How does a small helical protein grip a surface made mostly of loops? This site on a eukaryotic glutathione peroxidase mixes exposed aromatic and aliphatic side chains with positive charges and open backbone, so a minibinder must cover greasy patches while compensating the polar groups it takes away from water. All the structures and outcomes here are computed predictions, untested by measurement.

The target: MGASESVPEKSIHEFTVKDIRGKDVQLSTYRGKVLLVVNVASKCGFTDSNYTQLTQLYNKYKEKGLEILAFPCNQFLRQEPGTSEEAQEFACTRYKAEYPIFKKVRVNGPDATPVYKFLKSNASGFLGSRIKWNFTKFLVNKEGQVIKRYGPTTSPLAIEADIKKAL

The starting binder: SHAEFVRQLRGAIRRVRRAMKRLRVPGRLRRRLEAILREIRRAAERGLKDRIYDAMDRHIELAGEKHPRIFVEILRLLDQ

This is the structural model for those sequences.
């Protein structure tokens, strides 16, 4: 059974995702930056605090090499029901989210997007690697390796010290 | 190991039950949440990984839908 739980060490930079228009974005474009990768939703009880604090972190550290990669996901009580464009507009107009917001993805199940399969295999939580709710965060170093995973109840500002250490 | 996982899961279930008492979760909802916790425990003892995940999702979603305070505690316990 070990082989199915063992994933070769890889970099997030090997993956391609889709922007809100469905165009390919190679994550190698973020090489050299510390990444905070977050699955997001517009209708969650955590939405206001998380988007507010994500924007605060981004504004403070973007010039120092932080990037935030946001992936809308509707898998948790269907709290992101709209289009990818509506999710981006919500985040941008309401919370001044100037960091990338990508096309909606699935993060759990056989159809989970490959970058999330990679993230989950490189940082597990309690009861395995499954994403448990909206606003789960992954910290990724400049070389594209997953450093740490944070659950929904860990605020973005609580990650600040780990971000500074990785920068 | 399986034994360590079951021990950790039983501990988490006990903490969730304590939180439900502390937060005075209404009886009808509490009974529903406890029924799912029993389902999780039983699936864990049998090594039925997919059943554990499915039941855990239902537990979290029910709490998230009906009782924000217990929902936060359940998520906090799962962030360990």

Binder Glu61, in helix 3, rests against target Leu77. Is Glu61→Ala better, worse or the same for binding? Better, by prediction. Alanine keeps that contact, so the gain may come from removing a charge beside a hydrophobic side chain. This variant becomes the running best.

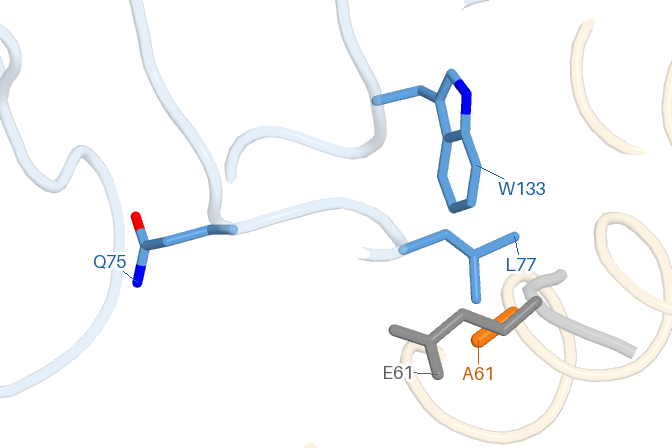
Glu61→Ala near target Gln75, Leu77 and Trp133, with the old side chain gray, the new one orange and target residues blue. Dashes in these pictures mark polar contacts in a single prediction; only those that persist from model to model count as bonds in the text.

In helix 4, binder Phe71 lies against target Phe46 and Trp133. Would Phe71→Lys be expected to raise or lower binding? Lower it, most likely, and sharply. No reliable complex emerges, probably because burying a charge between aromatic rings is costly.

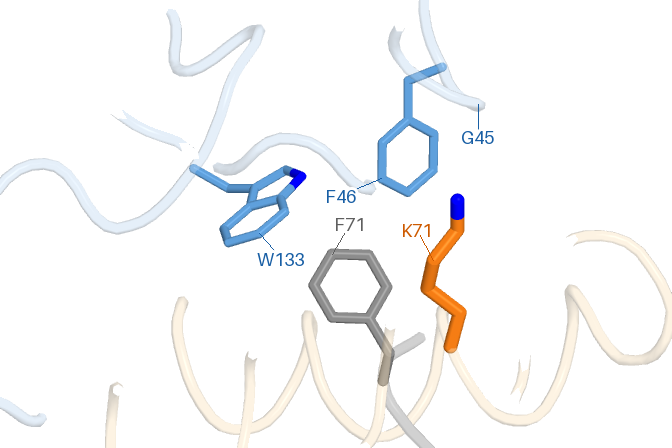
Phe71→Lys near target Gly45, Phe46 and Trp133.

Binder Val72 only grazes target Thr153. Should Val72→Ser keep, gain or lose binding? It is likely to lose binding. Serine grazes the same residue, but binder Arg76 eases away from target Thr153, and binder Leu77 from target Phe126. Perhaps the small polar side chain supports helix 4 less well.

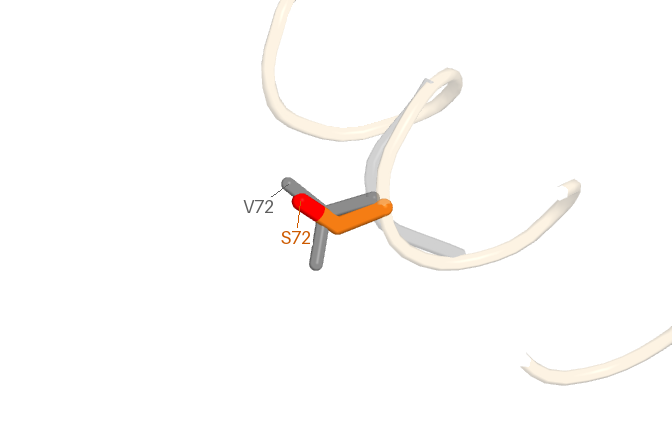
Val72→Ser, with no target residue near enough to draw.

Binder Ala12 meets target Phe126, Asp57 forms a salt bridge with target Arg130, and Leu78 brushes target Phe126 and Leu127. After Ala12→Phe, Asp57→Tyr and Leu78→Trp, how well does it bind? About as well as before, by prediction. Phe12 and Trp78 contact target Phe126, the tryptophan also reaching Lys132. Tyr57 lies against target Phe76 and Trp133 and hydrogen-bonds to target Leu77's backbone, while binder Asp54 takes over the bridge. New contacts need not bring a net gain, and the running best stands.

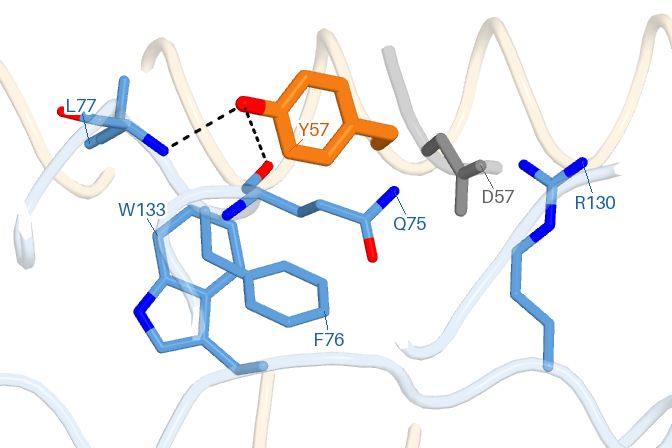
Asp57→Tyr near target Gln75, Phe76, Leu77, Arg130 and Trp133.

In helix 1, binder Gln8 leans on target Phe126. With Gln8→Tyr, is binding tightened or loosened? Greatly loosened, in the prediction. The binder has no convincing placement; possibly the rigid ring cannot fit where flexible glutamine does.

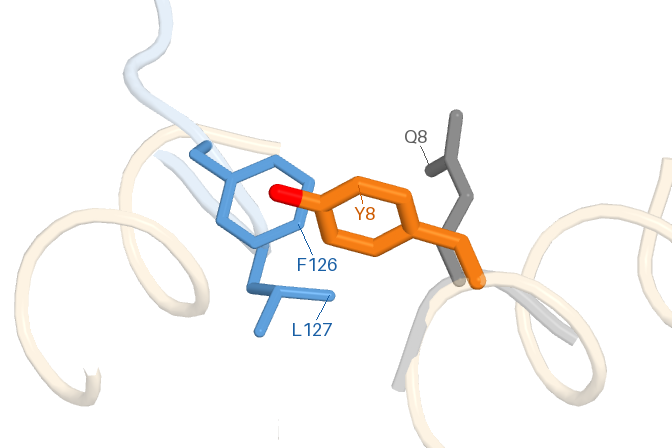
Gln8→Tyr laid onto the earlier design's pose, near target Phe126 and Leu127.

Binder Tyr53 lies along target Arg130, and the terminal Gln80 skims target Phe126. Do Tyr53→Ile and Gln80→Arg improve recognition? No, predicted recognition worsens. Both positions keep their partners, though binder Leu77 loses its packing with target Phe126. The contacts do little to explain this step.

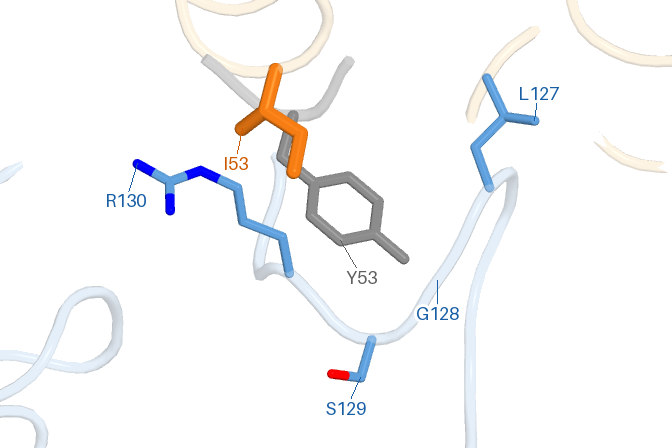
Tyr53→Ile near target Leu127, Gly128, Ser129 and Arg130.

Return to binder Phe71, against target Phe46 and Trp133. Is Phe71→Leu better, worse or the same as the running best? About the same, as computed, and it is not kept. Leucine holds Trp133 but releases Phe46, while binder Leu78 settles against target Leu127. An aromatic ring seems optional here.

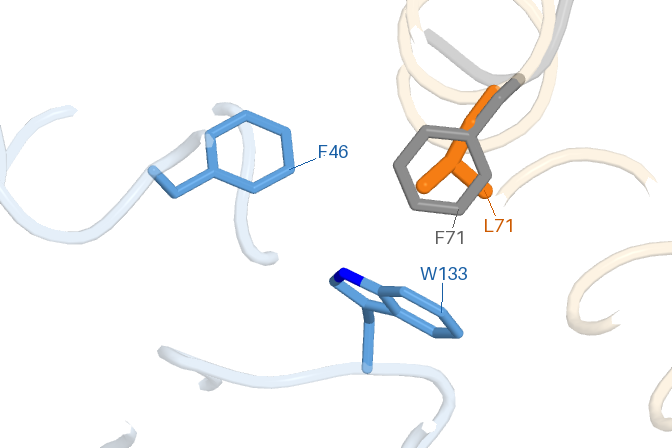
Phe71→Leu near target Phe46 and Trp133.

Binder Ile60 presses on target Trp133, while Asp79, just past helix 4, touches target Gly151 and hydrogen-bonds to Thr153. Would Ile60→Glu with Asp79→Gln raise or lower binding? A steep fall is predicted, with no dependable bound structure. Putting a charge against tryptophan and removing a charged hydrogen-bond acceptor could each be responsible.

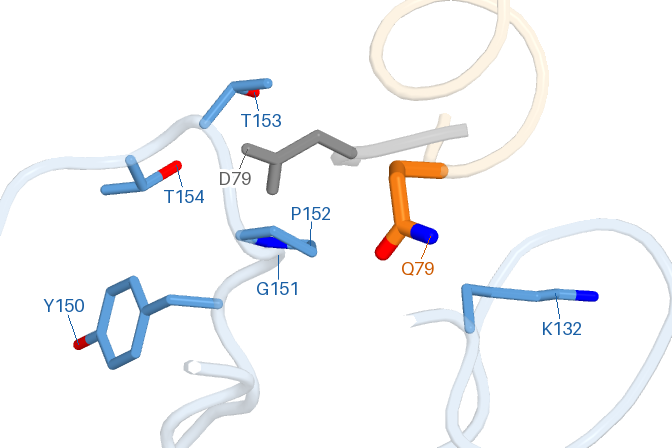
Asp79→Gln near target Lys132, Tyr150, Gly151, Pro152, Thr153 and Thr154.

Binder Ala12 touches target Phe126, Glu65 grazes target Leu77, and Phe71 spans target Phe46 and Trp133. With Ala12→Phe, Glu65→Arg and Phe71→His, should we expect to keep, gain or lose binding? A gain is expected, and all three pass into the running best. Phe12 and binder Leu78 lie against target Phe126, Arg65 against target Leu77, and His71 against target Trp133. Fuller coverage of hydrophobic groups may help, though no single mutation can take the credit.

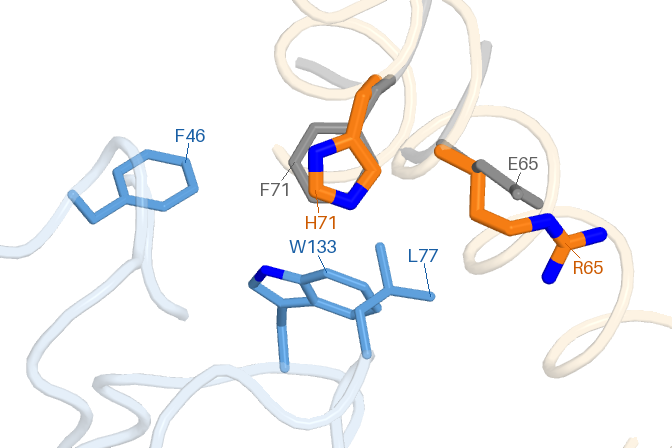
Phe71→His and Glu65→Arg near target Phe46, Leu77 and Trp133.

Binder Leu9 contacts target Leu127, Arg76 brushes target Thr153, and Asp79 hydrogen-bonds to that threonine. With Leu9→Phe, Arg76→Pro and Asp79→Glu, is binding tightened or loosened? Much loosened, by prediction, and the binder's position becomes uncertain. Proline, which lacks the amide hydrogen a helix uses, may disrupt helix 4, although either larger side chain could also misfit.

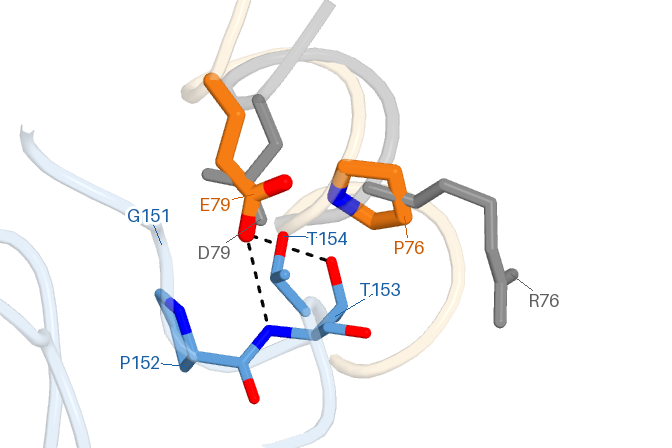
Asp79→Glu and Arg76→Pro near target Gly151, Pro152, Thr153 and Thr154.

Binder His71 meets target Trp133, Leu75 nestles among target Phe46, Trp133 and Pro152, and Asp79 bonds to target Thr153. Do His71→Val, Leu75→Met and Asp79→His improve recognition? No, modelled recognition is far worse. Val71 keeps its partner, but Met75 trades target Phe46 for Lys132, and His79 merely skims target Gly151. The lost hydrogen bonds and shifted packing are both plausible causes.

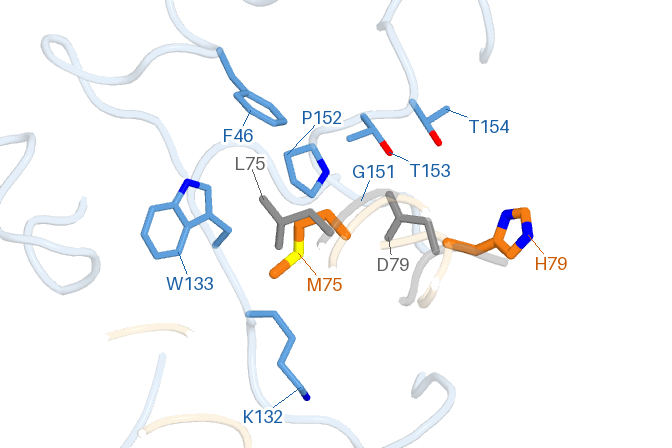
Leu75→Met and Asp79→His near target Phe46, Lys132, Trp133 and Gly151 through Thr154.

Binder Asp54 and Asp57 both pair with target Arg130. After Asp54→Ser and Asp57→Glu, how well does it bind? The expectation is about as well as before, so neither is retained. Glu57 maintains the salt bridge while Ser54 hardly reaches the arginine, suggesting that the extra acid adds little.

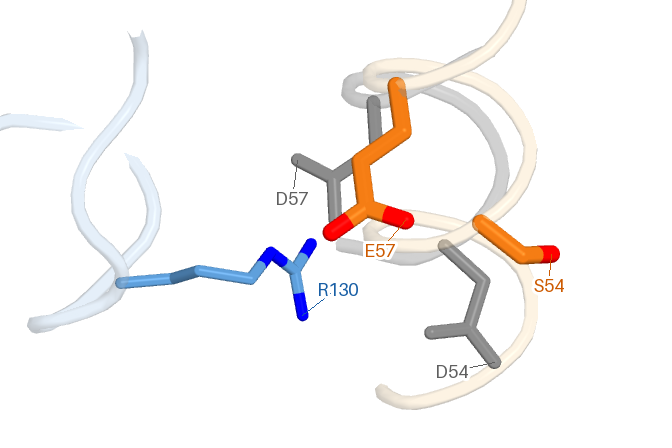
Asp57→Glu and Asp54→Ser near target Arg130.

Binder Tyr53 covers target Leu127 and Arg130, Gly64 just reaches target Leu77, and Leu75 sits among target Phe46, Trp133 and Pro152. Is the Tyr53→Ile, Gly64→Ala and Leu75→Lys variant better, worse or the same? Far worse, as computed, with no trustworthy docking. Lysine in that hydrophobic hollow is a natural suspect, but Tyr53→Ile also appears in an earlier losing step.

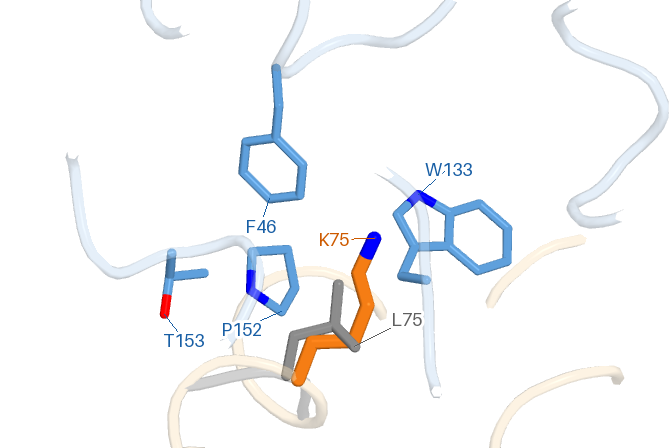
Leu75→Lys near target Phe46, Trp133, Pro152 and Thr153.

Binder Gln8, Asp54 and Met56 engage target Phe126, Arg130 and Leu127, respectively. Would Gln8→Ile, Asp54→Gln and Met56→Lys be expected to raise or lower binding? Lower it, most likely. Ile8 and Lys56 preserve the packing, but Gln54 lets go and Lys56 brings a positive charge close to target Arg130. Repulsion may be replacing attraction.

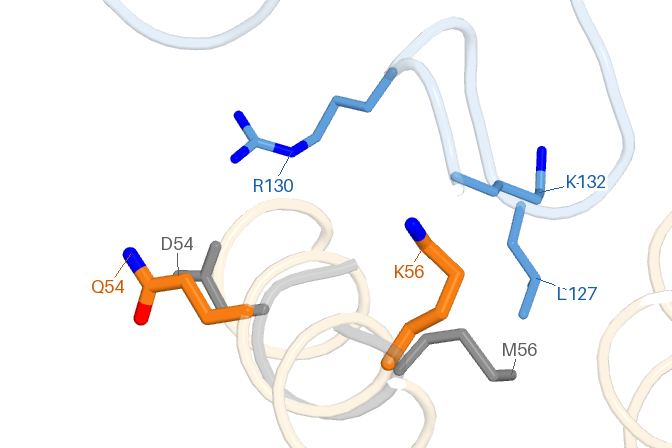
Met56→Lys and Asp54→Gln near target Leu127, Arg130 and Lys132.

Binder Leu9 rests on target Leu127, while Ile52, in helix 3, has no lasting partner on the target. Should Leu9→Val with Ile52→Tyr keep, gain or lose binding? It is predicted to gain, and both enter the running best. Tyr52 hydrogen-bonds to the backbone of target Leu127. Val9 recedes from that leucine, and binder Phe12 moves onto it from target Phe126. Binder Asp79 adds hydrogen bonds to the backbone of target Gly151 and Thr154. These gains may outweigh packing lost at binder Met56 and Leu78.

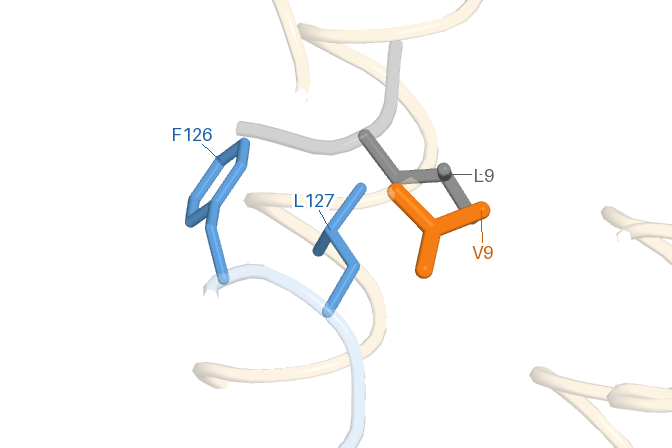
Leu9→Val near target Phe126 and Leu127.

Binder Lys21, in helix 1, makes no sustained contact with the target. With Lys21→Arg, is binding tightened or loosened? Seemingly neither, in the model. Arginine keeps the charge and likewise stays out of the interface, and the running best is unchanged.

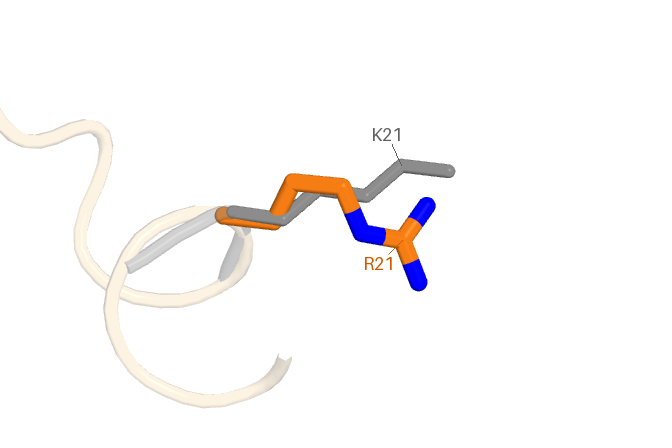
Lys21→Arg, with no target residue near enough to draw.

Binder Asp57 still pairs with target Arg130. Does Asp57→Gln improve recognition? No; predicted recognition is essentially unaffected, and aspartate stays. Glutamine only brushes target Gln75 and Arg130, so this salt bridge seems dispensable, perhaps because water competes well for both charges.

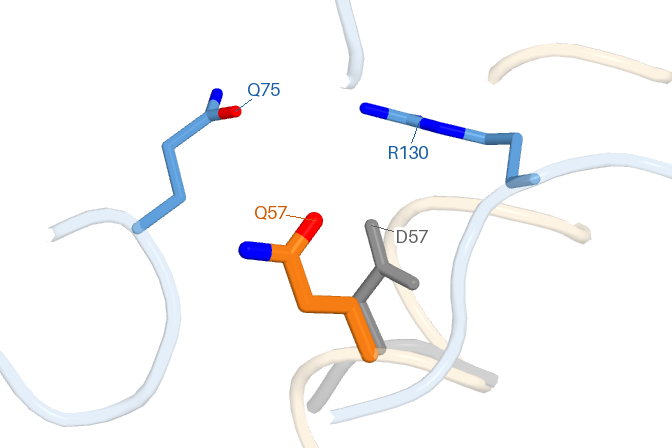
Asp57→Gln near target Gln75 and Arg130.

Binder Ala61 lightly touches target Leu77 and Trp133, Arg76 grazes target Thr153, and the binder's own Leu77 skims target Phe126. After Ala61→Leu, Arg76→Ala and Leu77→Ser, how well does it bind? Less well than before, by prediction. Leu61 and Ala76 actually engage their partners more closely, and Ser77 remains marginal, so the contacts leave the loss unexplained. Serine may destabilize helix 4.

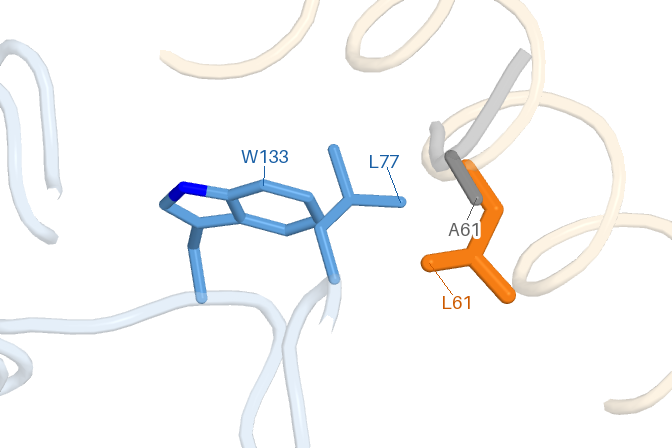
Ala61→Leu near target Leu77 and Trp133.

The overall best carries Leu9→Val, Ala12→Phe, Ile52→Tyr, Glu61→Ala, Glu65→Arg and Phe71→His. It is predicted to bind far better than the start, with a confidently modelled interface.

Its sequence: SHAEFVRQVRGFIRRVRRAMKRLRVPGRLRRRLEAILREIRRAAERGLKDRYYDAMDRHIALAGRKHPRIHVEILRLLDQ

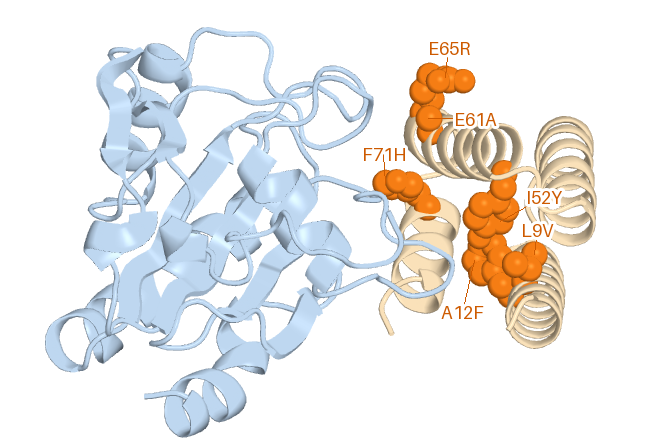
The final complex, with the target pale blue, the binder pale orange and side chains that differ from the start as orange spheres.

What, then, does this target want? The predictions favor hydrophobic cover over two patches. Binder Phe5, Phe12 and Leu78 surround target Leu127, with binder Gln8 beside target Phe126. Binder Ile60 and Leu75 cover the patch around target Trp133, along with position 71, which accommodates phenylalanine, leucine or histidine. Near target Leu77, binder position 61 does better with alanine than glutamate, and binder Arg65 supplies packing.

Around these patches, the favored design hydrogen-bonds to the target's loops, using Tyr52 and Tyr53 for the backbone of target Leu127 and Ser129, and Asp79 for target Gly151, Thr153 and Thr154. Every variant replacing Asp79 fares far worse, though always alongside other mutations, whereas the acid at binder position 57 is negotiable.

The predictions argue directly against lysine at binder position 71, tyrosine at 8 and serine at 72. Less certainly, because the mutations come in groups, they discourage charges at 60 and 75, a positive charge beside target Arg130, and proline within helix 4.